Scientist: How does a small protein grip a site that mixes exposed aromatic rings, charged side chains and loop backbone needing hydrogen-bond partners? That is the problem dihydroflavonol 4-reductase poses.

The target sequence is: MSGAGKVVCVTGASGYVASWLVKLLLEHHYTVRATIRDPSDPRKVAHLKELEGSKERLDLFQADLNEDGSFDSAVDGCDGVFHAASPVFSSVTDPQVELVEPAVKGTLNVLRSCRKVPSVKRVVLTSSTAAVMVNKNPPSSDVIVDETYFSDPEICKEKELWYPLSKTLAEEAAWKFANENGIDLVVMNPCLVLGPLLQPTLNLSSEMILNLVREGIFCMQSSSRVRQSFSVA

The starting 85-residue minibinder is: MEIVFTANNSTYVIEAGGGILVVVLSDDDGSELLEILMELTPDNWEEVLEAVLAALEESPDSDVESAEDLIKKTFEEYVEKAKKQ

Backbone model:
């Protein structure tokens, strides 16, 4: 059993990508420590509690990305950490203060908790293709994308694309921190994440997004099509 | 352009600039449910606009008429700039 005896933390576990990751980790016999900002909300936890293996090997933790140290208890004793949590925001008047700064701070808060735990051998950061797509030479079929390939923060600002800027700066900060502290960092840059929702709530606005998929209006690696994008299906 | 609104307990962040559209759907716990990064083109912008306006109309707290006019004008402006590049 590949994961037996190993403990892994997954931040933001109620999320779409993260909840599929929890499912896969439990299937491979890992013990999973899942963080959720509000674990008292049944909508955030019900789909996780129904997973095979969850009764025996899933532990839920409250943690807030904005609070330094709030991940300490979840990460303590872990062999690895998957960081998928994103900042919470309710309005955006100043994207630099409300999107960019929390993304960087939140990422570093998690990494600081990981630094305190010698048993953590690897941290996997869920980033975005937004961190690699906004530059003078965006990915195409003849461009190799590796860990040195980033969106250009000045182009992001010039185009007023704050979400790509936030992902780019957070990932850059994560690489810098990991290098300075000897953390083995792996970054995933998913382009589009689609699949059955594990959450119990039907979101009618998802129809808009599914229609965009059906019309073939998606950013792809080197193209506007999804067929070669990262997927959680 | 950046538009933020709430529909069905989800937050949408929609940004458009330089012919690029970003749509992020998040829940109220900061979990990203969907992320789309795509190129706006003369062939697709009207369908994208219609989808965005439909989502905005589902928001119980939005000033739909005022927001729709602003969004439509903003999309048309960015598409026209993208055509000239």

Colleague: Every structure and binding outcome here is computed, not measured. Each variant is built on and compared with the incumbent, the best design so far.

Scientist: Binder Ser26, in the third strand, has no lasting target contact. Does Ser26→Gln tend to improve or spoil binding?

Colleague: It tends to improve predicted binding, and becomes the incumbent. The pose shifts, and glutamine hydrogen-bonds to the backbone of target Pro87 and Phe89. Its longer side chain probably reaches a loop that serine cannot.

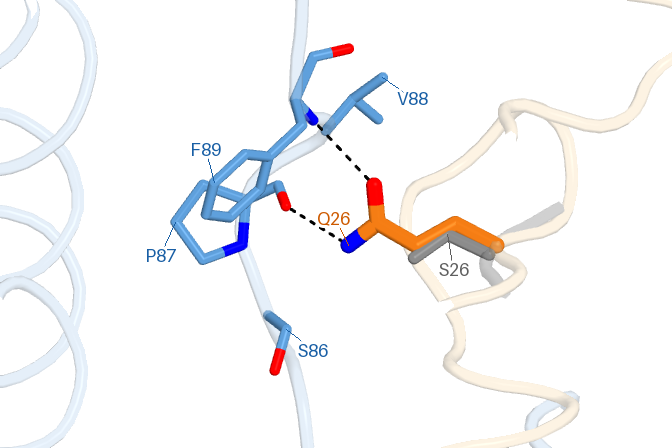
Ser26→Gln near target Pro87 and Phe89, with the old side chain gray, the new one orange and target residues blue. The close-ups each come from a single predicted structure, whose polar contacts are dashed; the text goes by what most predictions agree on, which may be fewer bonds.

Scientist: Binder Glu39, in the fourth strand, also lacks a stable contact. Is Glu39→Leu likely to strengthen binding?

Colleague: No, it probably weakens it. The binder moves, but leucine finds no partner either, and the contacts don't explain the loss.

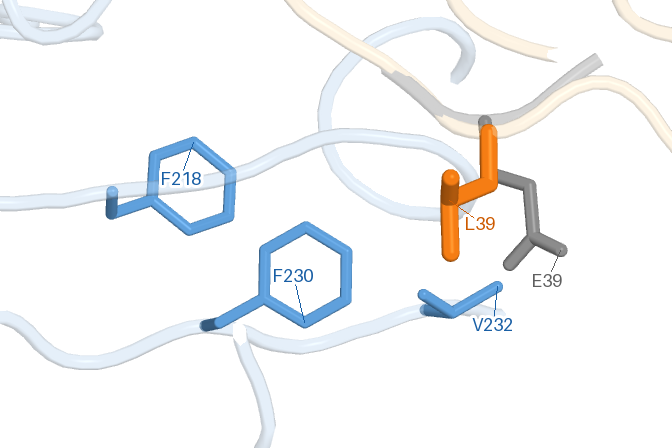
Glu39→Leu near target Phe218, Phe230 and Val232.

Scientist: Neither binder Met38, in that strand, nor Lys83, in the second helix, engages the target. Before I order Met38→Val + Lys83→Arg, does it hurt binding?

Colleague: No, it is predicted to help, and both mutations stay. Neither new residue makes a lasting contact. Valine favors strands and might steady the fold, but the cause is unresolved.

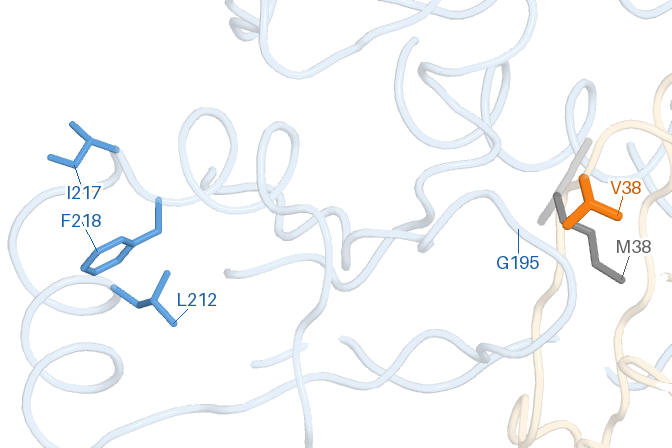
Met38→Val near target Leu212, Ile217 and Phe218.

Scientist: Binder Glu15, in the second strand, lies against target Leu161, Trp162 and Tyr163, hydrogen-bonding to the backbone of the last two. Binder Val24 touches target Tyr163, binder Asp28 bonds to target Arg37 and pairs with Arg43 and Lys44, and binder Asp61 is free. Would Glu15→Pro + Val24→Leu + Asp28→Glu + Asp61→Glu be a gain or a loss?

Colleague: A large predicted loss, with no reliable placement of the binder. Proline lacks glutamate's carboxylate and disrupts strands, so it is a suspect, though only one of four.

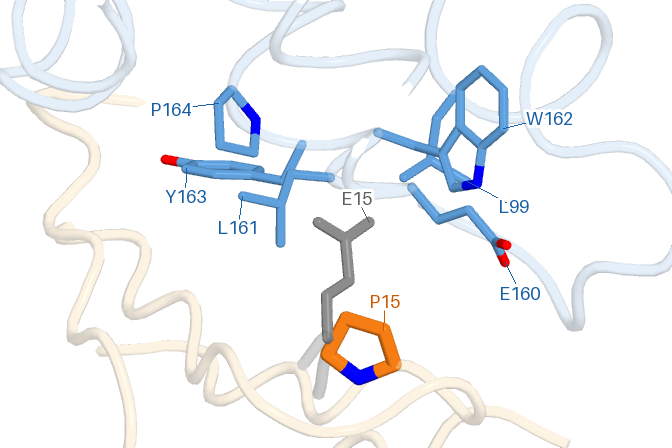
Glu15→Pro, with the variant laid onto the earlier pose, near target Leu161, Trp162 and Tyr163.

Scientist: With those same starting contacts, does Glu15→Asp + Asp28→Glu favor binding or disfavor it?

Colleague: The prediction disfavors it. Asp15 keeps the hydrogen bonds but no longer rests against target Trp162. Glu28 keeps the salt bridges, loses the bond to target Arg37 and sits near the like-charged target Asp41. Both charges are preserved, so side-chain length may matter at either position.

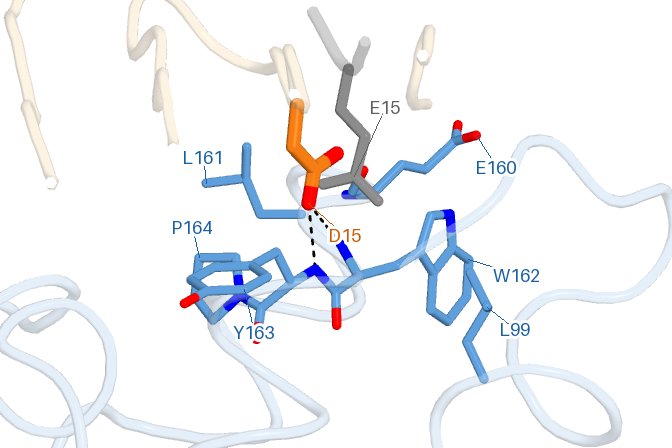
Glu15→Asp near target Leu161, Trp162 and Tyr163.

Scientist: Binder Glu2, in the first strand, grazes target Val92, Pro95, Leu99 and Trp162. Binder Val13 meets target Phe89, binder Leu33 meets target Tyr16, and binder Ala82 is free. How does Glu2→Ile + Val13→Tyr + Leu33→Gln + Ala82→Gln affect the thermodynamic favorability of binding?

Colleague: It goes up in the prediction, and all four join the incumbent. Ile2 nestles against target Val92, Pro95 and Trp162, while Tyr13 spans target Phe89, Leu99 and Tyr163. Gln33 only brushes the target, and Gln82 stays clear. Covering that greasy patch plausibly helps, though no mutation is isolated.

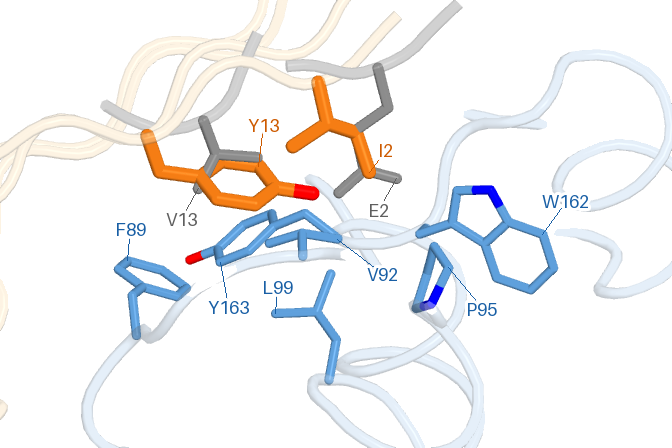
Glu2→Ile + Val13→Tyr near target Phe89, Val92, Pro95, Leu99, Trp162 and Tyr163.

Scientist: Binder Glu15 still bonds to the target backbone. Binder Glu58, in the first helix, touches target Leu210 and pairs with Arg214. Does Glu15→Arg + Glu58→Trp tend to improve or spoil binding?

Colleague: It spoils predicted binding badly. Arg15 bonds to the backbone of target Lys159 instead of Trp162 and Tyr163. Trp58 leans on target Val213 and Arg214, without the salt bridge. Arginine donates hydrogen bonds where glutamate accepts them, which may account for part of the loss.

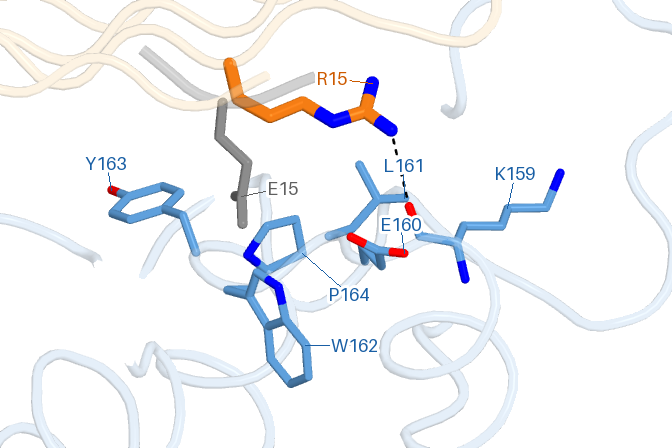
Glu15→Arg near target Lys159, Leu161, Trp162 and Tyr163.

Scientist: Binder Val4 skims target Phe89, Ser90 and Val92, and the backbone of binder Gly18, in a loop, bonds to target Lys159. Is Val4→His + Gly18→Glu likely to strengthen binding?

Colleague: No, it probably weakens it greatly. His4 contacts target Val92, and Glu18 trades the backbone bond for a salt bridge with target Lys159. The loop may need glycine's flexibility, although histidine could also be responsible.

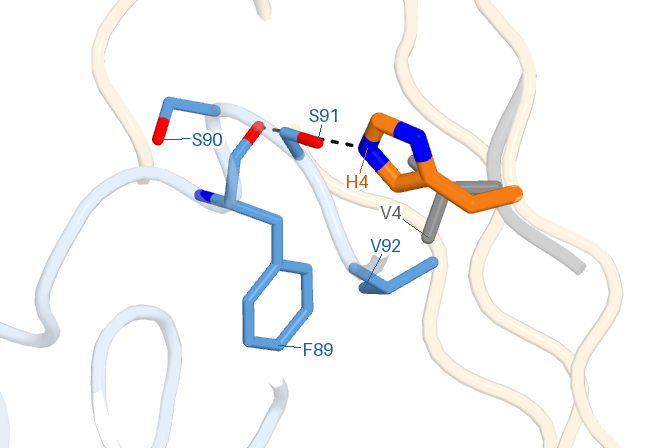
Val4→His near target Phe89, Ser90 and Val92.

Scientist: Binder Glu39 remains free, and Glu58 still meets target Leu210 and Arg214. Before I order Glu39→Asp + Glu58→Arg, does it hurt binding?

Colleague: No, it is predicted to be essentially neutral, so the incumbent stands. Neither new residue holds the target. The lost salt bridge seems dispensable, which points toward Arg15 in the earlier Glu15→Arg + Glu58→Trp variant without clearing tryptophan.

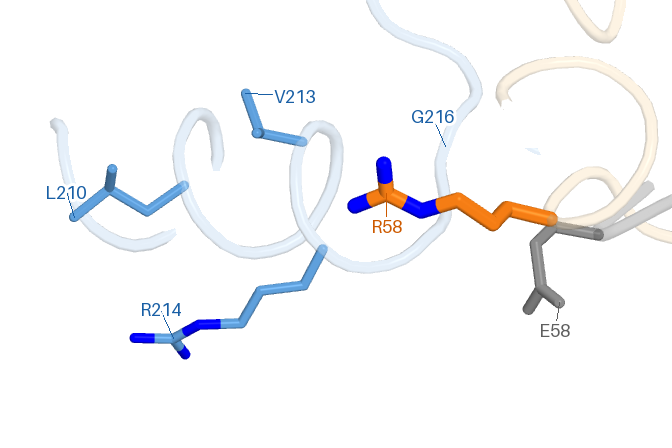
Glu58→Arg near target Leu210, Val213 and Arg214.

Scientist: Binder Asn44, in a loop, and Ala51, in the first helix, have no persistent contacts. Would Asn44→Arg + Ala51→Arg be a gain or a loss?

Colleague: Neither, by the prediction, and they are not kept. Arg44 stays free and Arg51 reaches target Leu194, a contact that apparently adds little.

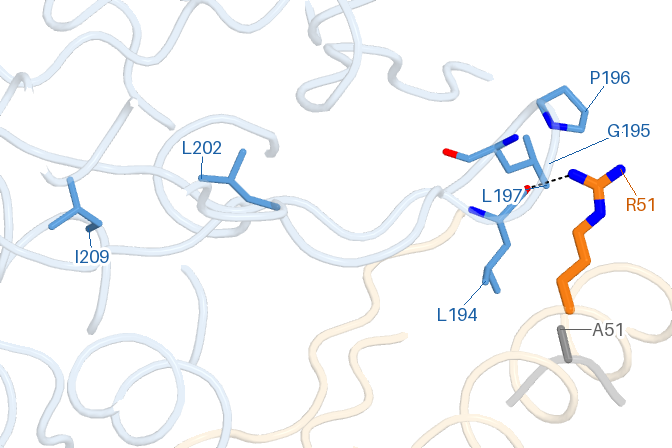
Ala51→Arg near target Leu194, Leu197 and Ile209.

Scientist: In the binder's loops, Asn9 grazes target Arg43, while Ser31 hydrogen-bonds to target Ser14 and the Gly15 backbone. Does Asn9→Gly + Ser31→Gly favor binding or disfavor it?

Colleague: The prediction favors it, giving a new incumbent. Gly9 is free and Gly31 loses serine's bonds. However, binder Asp27 now bonds to target Ser14, and binder Asp29 gains contact with target Ile36 and a salt bridge to Lys44. Added flexibility may let the acidic loop settle better.

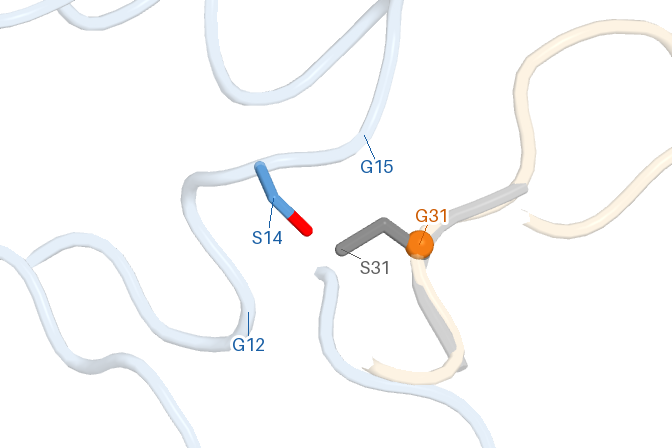
Ser31→Gly near target Gly12, Ser14 and Gly15.

Scientist: Binder Gly19 is free. Binder Glu32, in a loop, hydrogen-bonds to target Ser86 and Tyr163, pairs with Lys167 and bonds backbone to backbone with Tyr16. How does Gly19→Glu + Glu32→Met affect thermodynamic favorability?

Colleague: It goes down in the prediction. Met32 retains only the backbone bond, having no carboxylate. Glu19 pairs with target Lys159, but binder Gly18 loses its bond there. Either mutation could be costly.

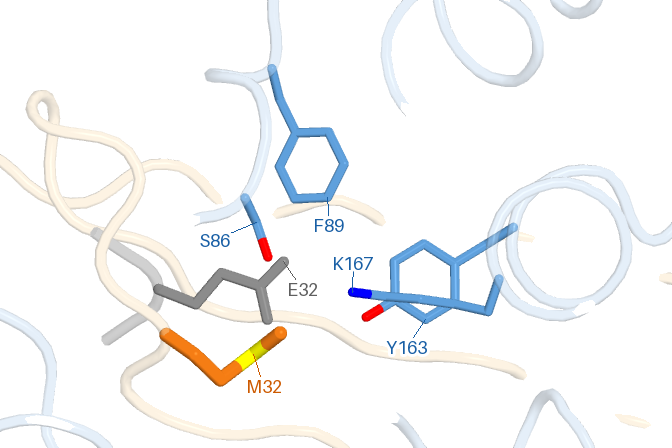
Glu32→Met near target Ser86, Tyr163 and Lys167.

Scientist: Binder Glu15 holds the backbone of target Trp162 and Tyr163, and binder Val24 rests against target Phe89 and Tyr163. Does Glu15→Lys + Val24→Ala tend to improve or spoil binding?

Colleague: Predicted binding falls sharply. Ala24 still touches both rings, but Lys15 abandons glutamate's partners for the backbone of target Glu160. Like arginine, lysine cannot accept those hydrogen bonds, a likely contributor.

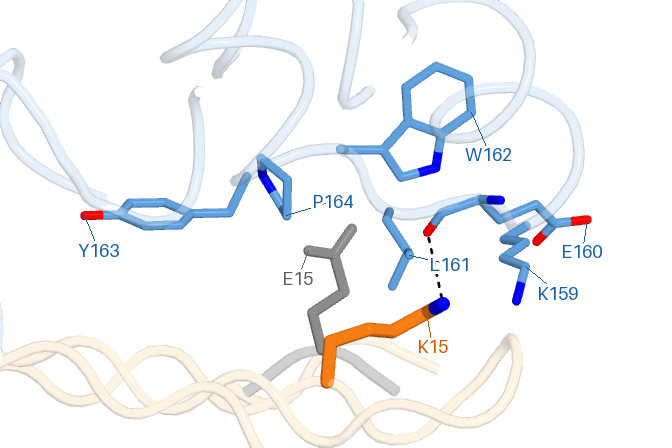
Glu15→Lys near target Glu160, Trp162 and Tyr163.

Scientist: Is Gly19→Glu alone, at that free binder loop position, likely to strengthen binding?

Colleague: No, it probably weakens it. Glu19 makes no lasting contact, and binder Gly18 again loses its bond to target Lys159, suggesting that the turn depends on glycine. The earlier Gly19→Glu + Glu32→Met loss therefore cannot be pinned on methionine.

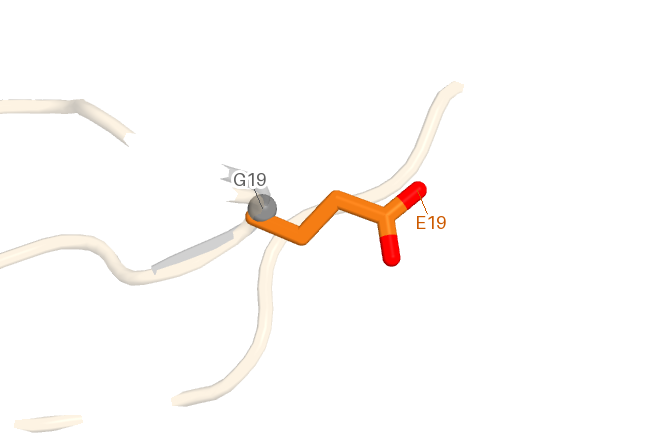
Gly19→Glu, with no target residue close enough to be drawn.

Scientist: Binder Thr11 brushes target Phe89, and binder Leu34, in the fourth strand, lies against target Leu192. Before I order Thr11→Ser + Leu34→Gly, does it hurt binding?

Colleague: Yes, predicted binding suffers. Ser11 still brushes target Phe89, but Gly34 only skims target Ile209, and binder Ile36 loses target Leu194. Removing leucine plausibly costs both hydrophobic contact and strand stability, though serine's share is unknown.

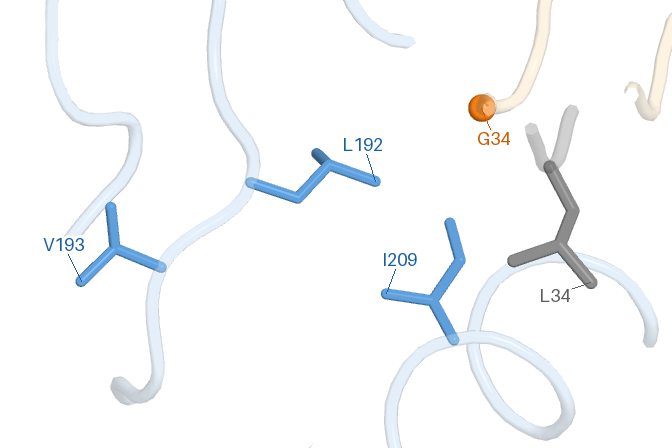
Leu34→Gly near target Leu192, Val193 and Ile209.

Scientist: Which design comes out best overall?

Colleague: The one carrying Glu2→Ile + Asn9→Gly + Val13→Tyr + Ser26→Gln + Ser31→Gly + Leu33→Gln + Met38→Val + Ala82→Gln + Lys83→Arg. Its predicted binding is far better than the start's, with a confidently modelled interface.

Its sequence is: MIIVFTANGSTYYIEAGGGILVVVLQDDDGGEQLEILVELTPDNWEEVLEAVLAALEESPDSDVESAEDLIKKTFEEYVEKQRKQ

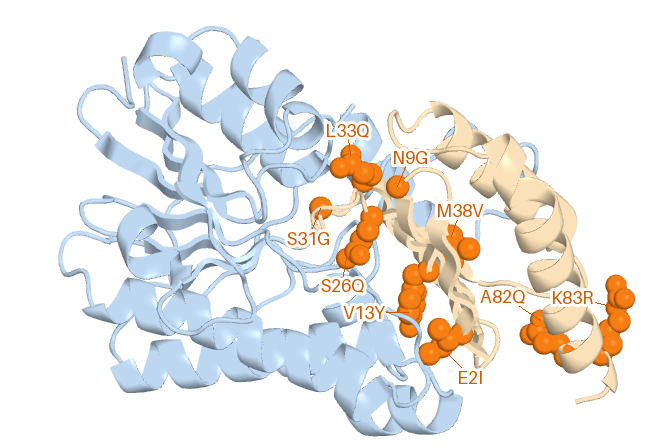
The final complex, with the target pale blue, the binder pale orange and side chains that differ from the start as orange spheres.

Scientist: So what does this target want from a binder?

Colleague: The predictions favor nonpolar and aromatic cover: binder Ile2, Tyr13 and Val24 over the target patch around Phe89, Pro95, Trp162 and Tyr163, and binder Leu34 against target Leu192. They favor polar side chains that reach target backbone, namely Gln26, which helps by itself, and Glu15, whose replacements all fare worse, though always alongside other mutations.

The favored design also keeps acidic binder Asp28, Asp29 and Glu32 facing target Arg43, Lys44 and Lys167, with glycines at binder positions 9, 18, 19 and 31. The predictions argue against proline, a shorter acid or a positive charge at 15, leucine at 39, and glutamate in the Gly18–Gly19 turn, even when it offers a new salt bridge.